Tuning a nanobody against the acetyltransferase YwnH

The target is the phosphinothricin acetyltransferase YwnH, or possibly one domain of it. The site spans a helix, the strand at the N-terminus and the stretch near the C-terminus. The binder is a nanobody, numbered sequentially along its chain. Every structure here is computed rather than measured, as is every verdict on whether a substitution helps, hurts or preserves binding.

Target sequence: MRVRLAEPKDTVSIAAIYNQGIEERSSTFETAPRSLADMLDRINAMERYPVLVMVDEANQVFGWAGLSSYRGRACYDGIADFSIYLDRSVRGEGLGKQLLQSLLAEAEARGFWKVLSRIFTFNHASLALCEACGFRQVGVYEKHACLEGRWLDCVIVERLFPINQPA

Starting nanobody: QVQLVESGGGLVQAGGSLRLSCTASGYTSGIYVMAWYRQAPGKERELVAAINGFGRTLYADSVKGRFTISRDNTKNTVSLQMDSLKPEDTAVYYCNAKVRFRDNLVFEQFWGQGTQVTVSS

This is the structural model for those sequences.
Amino acid sequence: MRVRLAEPKDTVSIAAIYNQGIEERSSTFETAPRSLADMLDRINAMERYPVLVMVDEANQVFGWAGLSSYRGRACYDGIADFSIYLDRSVRGEGLGKQLLQSLLAEAEARGFWKVLSRIFTFNHASLALCEACGFRQVGVYEKHACLEGRWLDCVIVERLFPINQPA
Amino acid sequence: QVQLVESGGGLVQAGGSLRLSCTASGYTSGIYVMAWYRQAPGKERELVAAINGFGRTLYADSVKGRFTISRDNTKNTVSLQMDSLKPEDTAVYYCNAKVRFRDNLVFEQFWGQGTQVTVSS
Repeated sequence: MRVRLAEPKDTVSIAAIYNQGIEERSSTFETAPRSLADMLDRINAMERYPVLVMVDEANQVFGWAGLSSYRGRACYDGIADFSIYLDRSVRGEGLGKQLLQSLLAEAEARGFWKVLSRIFTFNHASLALCEACGFRQVGVYEKHACLEGRWLDCVIVERLFPINQPA
Repeated sequence: QVQLVESGGGLVQAGGSLRLSCTASGYTSGIYVMAWYRQAPGKERELVAAINGFGRTLYADSVKGRFTISRDNTKNTVSLQMDSLKPEDTAVYYCNAKVRFRDNLVFEQFWGQGTQVTVSS
């Protein structure tokens, strides 16, 4: 397994892996599949917010991770949200750590001073992965999402890159 | 592969100055942070100063106002000007580079051999 930047040819696999998370109700607030056009647009706009893929020797995609905008105010310009997804077939094999570490190094190299995410409290695997990669748990938003009639709590996690903080 | 060679260490009296230099060679286009770390006997290695590809700097609180990191991108050289030296600054100083290898997105850190700085009272 190796990590590289996503390319337009990866769009179908990226969308399929993302949509596994929707089907499982485990990693996203969305309940409808994302379109190929949405994913292609993201891949074609990677100058600020990279998308990475984890691939095998045959270039088959088994995971992806990406940055996205946090908020549209200039004082937050160095902050990005992150997301990470592994195909069902490879979960629990330590590959998540490799992919997230690559995303963090890419974020630091691009000048971000923080990455963050909201993670459902029941998603113990993602919380453990973030801890292993040096994230701090900031706190819990109680009843932050309503998904199919259930109120869900979210842990806020953050990772700083002090070298990139404005003086 | 990236190779880092430090120079400029030595013995100096308290209140004196030294200038450390570190020259990078090899795959230098992938370097995105360069830093100085130090390790005193019986202590953990600690960050002293860092500089990124945008010229932004970071300093440990213990050296702020006394040390200045700078980078000459044309020579792939990072320097640490150390003024107002104290006996507590005695350590082996290591150059460090964080490197992004574009073909595989492999991310590695490389270390120099270290240079001794000794500050006598």

In the starting model, the binder's CDR1 rests Y32 against target E108 and A109. CDR2 uses N52, R56 and L58 to cover target P162 to P166, while F54 lies against target R110. In CDR3, K98 and R100 form salt bridges with target E108 and E106, F107 sits on the helix, and L105 reaches the N-terminal strand. Each step modifies the running best, which is initially this design.

The F101Y variant is predicted to bring no gain and no loss. Neither ring at this CDR3 position makes lasting contact with the target, so the added hydroxyl has no evident partner. A backbone hydrogen bond appears between binder L105 and target V3, but the running best stays as it is.

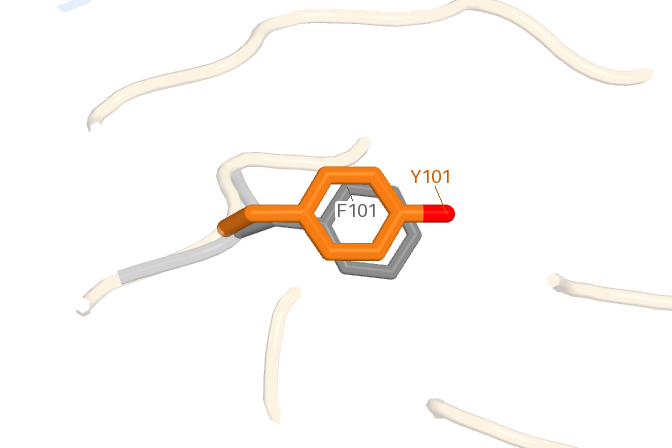
F101Y, with the old side chain gray and the new one orange; target residues, blue in these close-ups, are too distant to appear here. Dashes in these pictures mark polar contacts in a single prediction; the text follows the consensus of the predictions, so the two can differ.

N52Y/F54E/L58T in the binder is expected to lower affinity sharply, and the model no longer places the nanobody reliably. These CDR2 substitutions replace the amide that hydrogen-bonds to target N164, the ring against target R110 and the leucine against target P162 and I163. Any of them could be responsible, and none is kept.

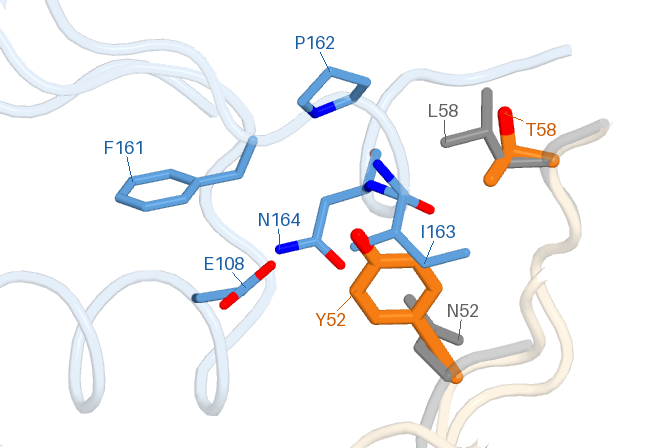
N52Y and L58T overlaid on the earlier pose, near target E108 and F161 to N164.

Consider N52S. Relative to the running best, predicted affinity falls steeply, with no dependable binding arrangement. Binder N52 lies against target I163 while hydrogen-bonding to N164. Serine is also polar, but probably too short to do both jobs, so asparagine stays.

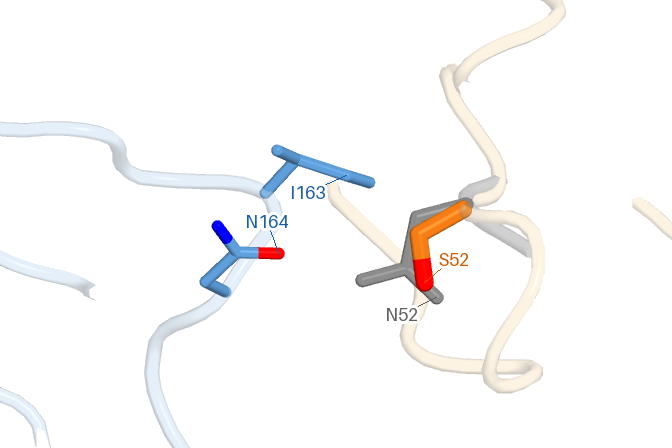
N52S beside target I163 and N164.

With mutant L105N, modelled binding is preserved. The CDR3 leucine touches target V3, R4, L5 and L52, whereas asparagine keeps only R4, and binder R56 also loses target P166. That hydrophobic contact apparently matters less than its extent suggests. With nothing gained, leucine remains.

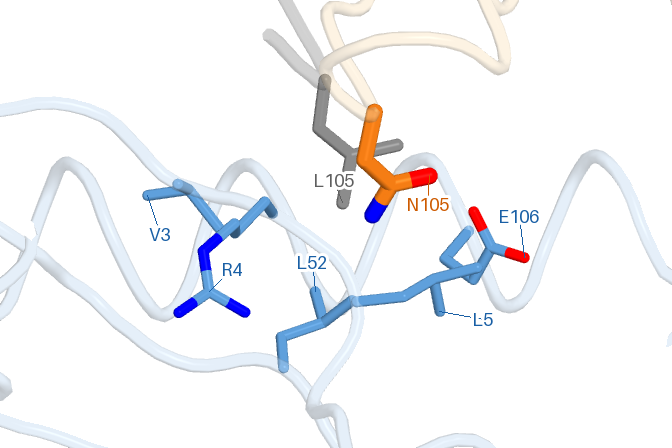
L105N with target V3, R4, L5, L52 and E106.

The Y32W/R56I/L105I variant is a drop, predicted to bind far worse and with no trustworthy placement. It enlarges the ring against target E108 and A109, removes the long charged side chain along target N164 to P166, and moves the branch point of the residue at the N-terminal strand. The tolerance of L105N makes the first two likelier suspects, but nothing isolates them.

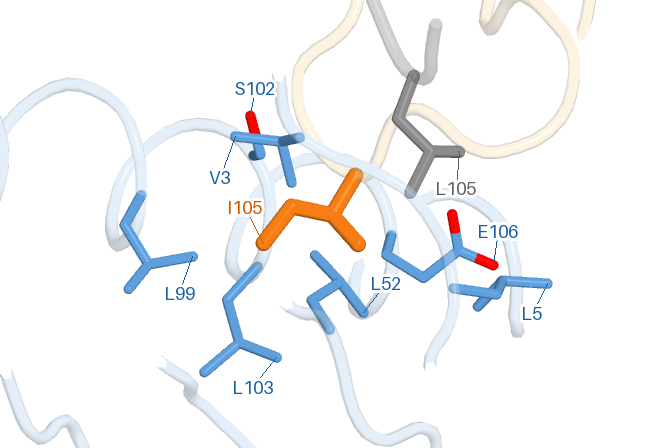
L105I overlaid on the earlier pose, among target V3, L5, L52, L99, S102, L103 and E106.

L58I in the binder is expected to lower affinity and is set aside. Isoleucine still touches target P162 and I163, and binder N52 even gains a hydrogen bond to the I163 backbone, so the contacts do not explain the loss. Perhaps branching closer to the backbone fits this surface less well.

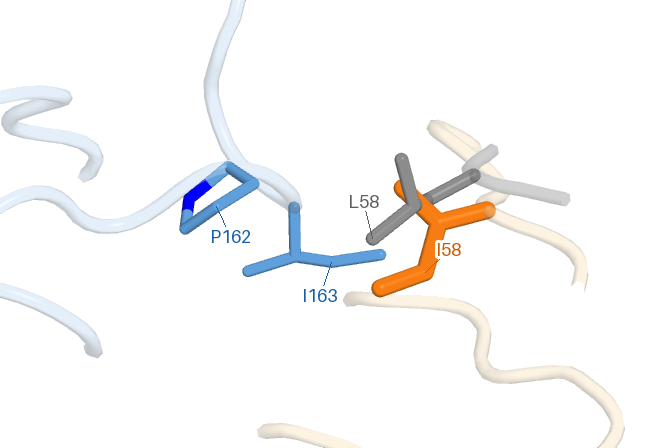
L58I against target P162 and I163.

Consider F107Y. Computed affinity rises, and this becomes the running best. The CDR3 ring keeps its contacts with target S102 and A105 and now also meets and hydrogen-bonds to E106. A hydroxyl is a natural donor for a carboxylate, which plausibly explains the gain. Binder V33 also comes into contact with target I163.

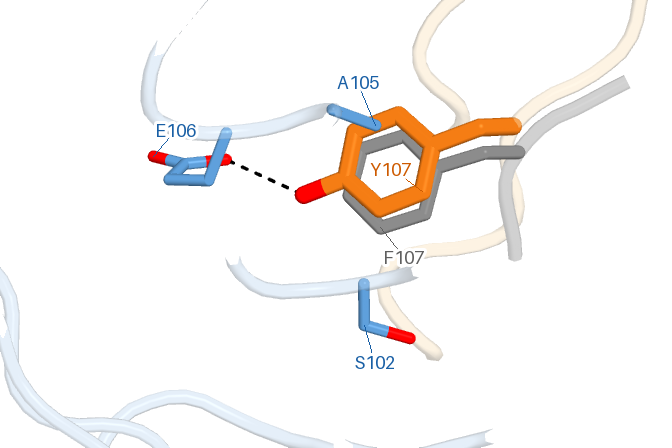
F107Y beside target S102, A105 and E106.

With mutant V33I, predicted binding holds steady. The larger CDR1 side chain keeps target I163 and reaches E108 as well. There seems to be room for the extra carbon but little reward for it, and the running best keeps valine.

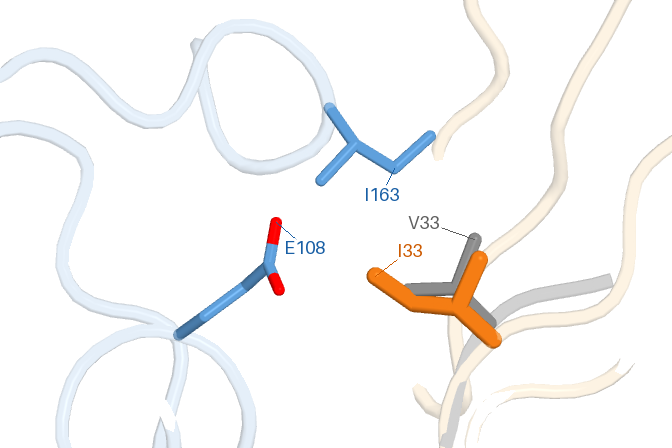
V33I with target E108 and I163.

The R56K/K98L/L105H variant is predicted to bind far worse, with its placement left uncertain, and is dropped. Binder R56 in the running best hydrogen-bonds to the backbone of target N164 and touches P166, which a shorter lysine may not manage. Leucine cannot keep the K98 salt bridge to target E108, and histidine brings a polar ring to the N-terminal strand. Their effects cannot be separated.

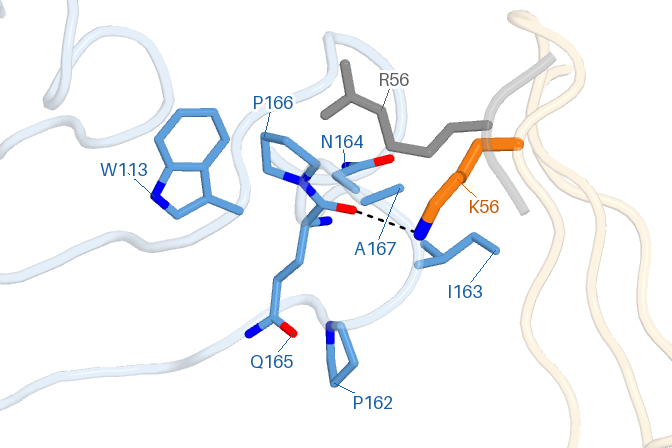
R56K near target W113 and P162 to A167.

F54L in the binder is expected to weaken binding, so it is not kept. The CDR2 phenylalanine lies against target R110 and G111, while leucine holds no consistent contact. Hydrophobicity alone seems insufficient where a broad, flat ring can rest against arginine and the neighboring backbone.

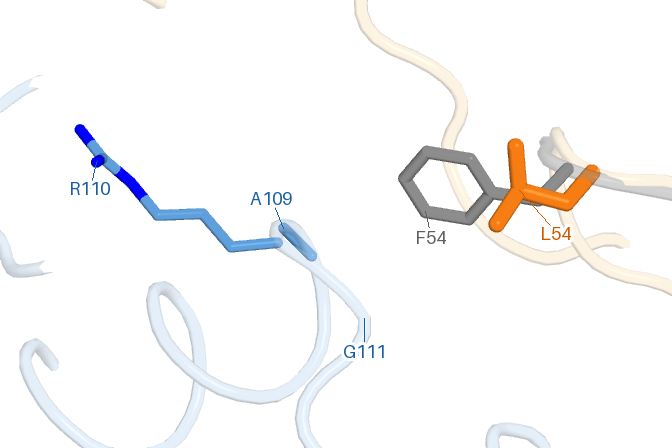
F54L near target A109, R110 and G111.

Consider A50F. Predicted affinity drops a long way, and no convincing complex emerges. The small CDR2 alanine already touches target I163, so a phenyl ring probably crowds the spot where the target's C-terminal stretch sits. Alanine stays.

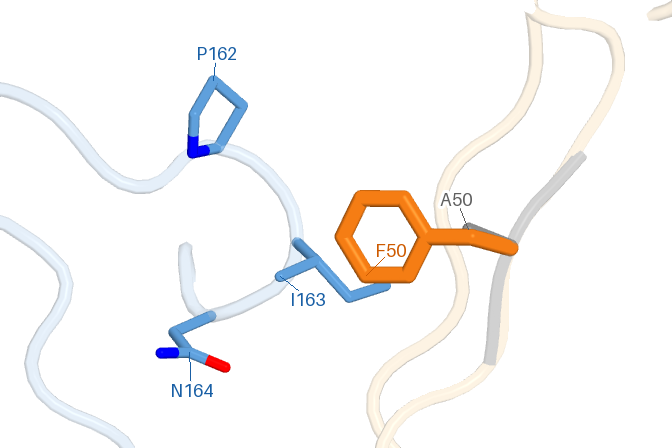
A50F overlaid on the earlier pose, beside target P162, I163 and N164.

With mutant Y32I/R100H/N104W, modelled binding is greatly diminished and the docking becomes unreliable. The binder gives up the ring on target E108 and A109 and the arginine paired with target E106, for which the shorter, mostly neutral histidine is a poor stand-in. It also gains bulk where N104 only grazes target R2 and V3. The cause is unresolved, and all are discarded.

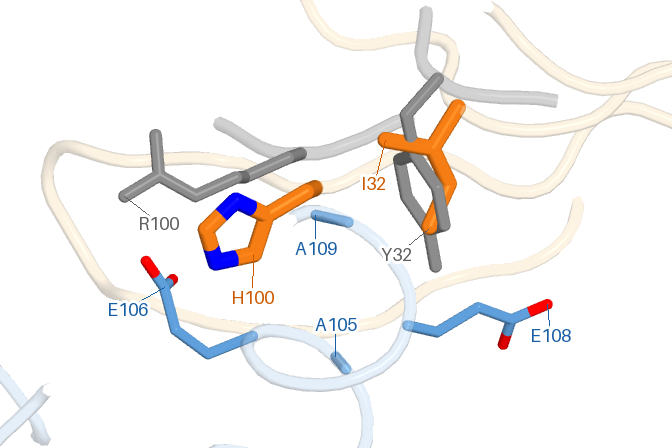
Y32I and R100H with target A105, E106, E108 and A109.

The F54Q variant is predicted to bind worse and is dropped. Like leucine, glutamine fails to hold the contact with target R110 and G111. Since both a nonpolar and a polar replacement lose ground, the ring's shape is probably what counts.

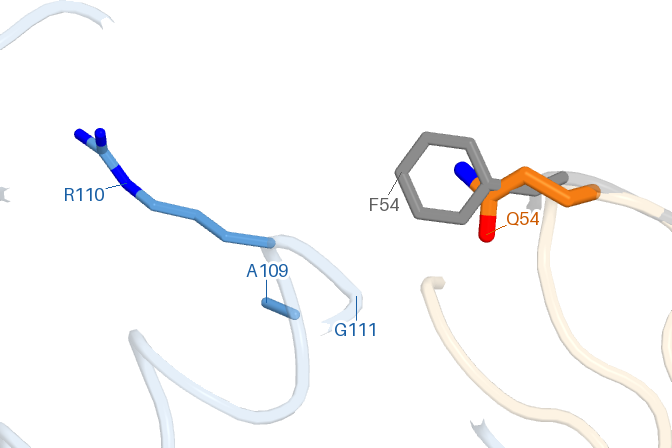
F54Q near target A109, R110 and G111.

S29D/V33I/R102P in the binder is expected to raise affinity, and all three enter the running best. I33 again adds target E108 to its I163 contact, but that substitution was neutral alone. Binder positions 29 in CDR1 and 102 in CDR3 have no persistent target contact before or after, so the contacts leave the gain unexplained. A stiffer CDR3 or a more negative overall charge might contribute, perhaps together with I33.

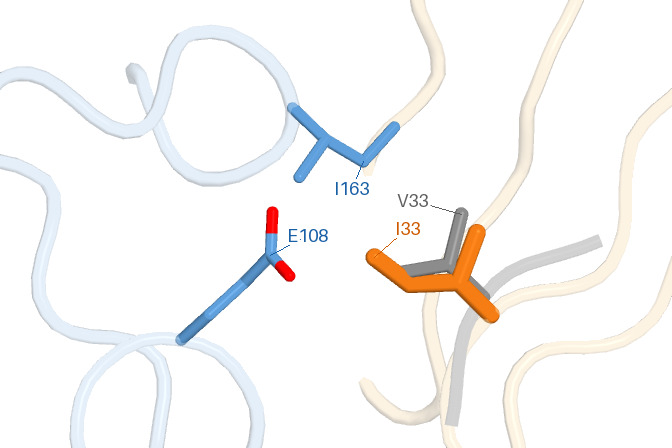
V33I alongside target E108 and I163.

Consider N104S. Computed affinity is neither raised nor lowered. In the running best, this CDR3 asparagine hydrogen-bonds to target R2, while serine only brushes V3, and binder A50 picks up contact with target I163. The hydrogen bond looks dispensable, but without an improvement N104 stays.

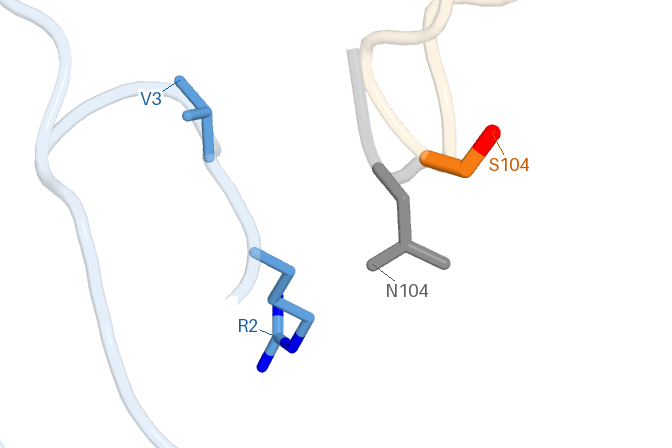
N104S near target R2 and V3.

With mutant N52Q, predicted binding is severely diminished, and the model cannot settle on a placement. Glutamine keeps the amide but adds a methylene, which probably spoils the fit against target I163 and the hydrogen bond to N164. Together with N52S, this suggests that length matters as well as polarity. N52 is retained.

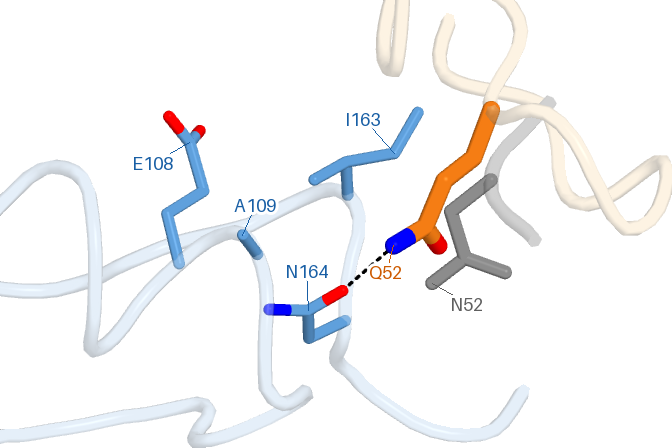
N52Q among target E108, A109, I163 and N164.

The Y107P variant is a keeper, predicted to bind far better. Proline gives up the hydrogen bond to target E106, keeps S102 and A105, and adds Q101. Binder Y32 and R100 now reach target A105, and the backbone of binder D103 hydrogen-bonds to target R2. Binder R100 is no longer close to the like charge of target R110, though binder K98 loses its salt bridge to target E108. The compact, rigid proline probably lets CDR3 settle differently against the helix, which would be worth more than the hydroxyl that improved on phenylalanine.

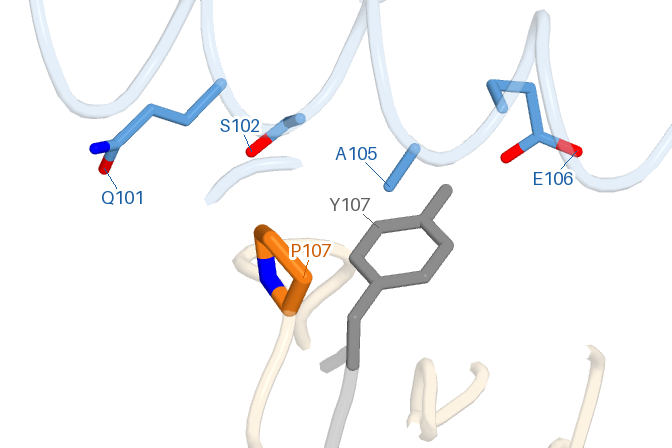
Y107P with target Q101, S102, A105 and E106.

The best design overall carries S29D/V33I/R102P/F107P relative to the start. It is predicted to bind far better than the starting nanobody, with a confidently modelled interface.

Final nanobody: QVQLVESGGGLVQAGGSLRLSCTASGYTDGIYIMAWYRQAPGKERELVAAINGFGRTLYADSVKGRFTISRDNTKNTVSLQMDSLKPEDTAVYYCNAKVRFPDNLVPEQFWGQGTQVTVSS

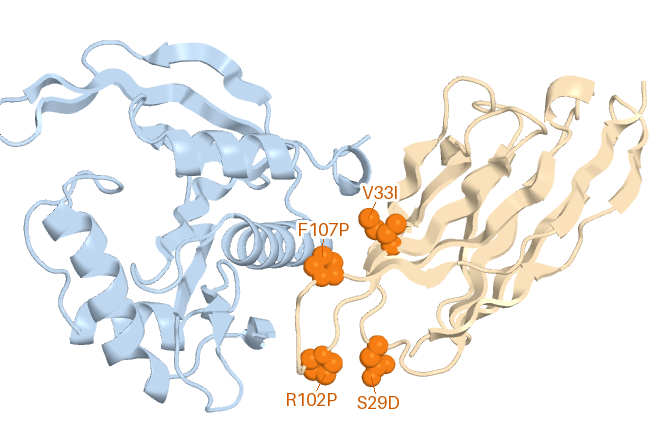
The final complex, with the target pale blue, the binder pale orange and the side chains that differ from the start as orange spheres.

The predictions favor a closely fitted CDR2 at the target's C-terminal stretch and the end of its helix. That means asparagine at binder position 52 for target I163 and N164, an aromatic ring at 54 for target R110 and G111, leucine at 58 for target P162 and I163, and a small residue at 50. Avoid shortening or lengthening N52, removing the ring at 54, using isoleucine at 58 or adding bulk at 50.

Along the target helix, the predictions favor proline at binder position 107, with tyrosine ahead of phenylalanine. Binder Y32 against the helix, R100 paired with target E106 and R56 beside target N164 are prudent to keep, though they were changed only in combinations. D29, I33 and P102 are supported as a set. At the target's N-terminal strand, the final binder's CDR3 relies largely on backbone hydrogen bonds, and the side chains at 104 and 105 appear more forgiving, accepting serine and asparagine respectively in earlier designs.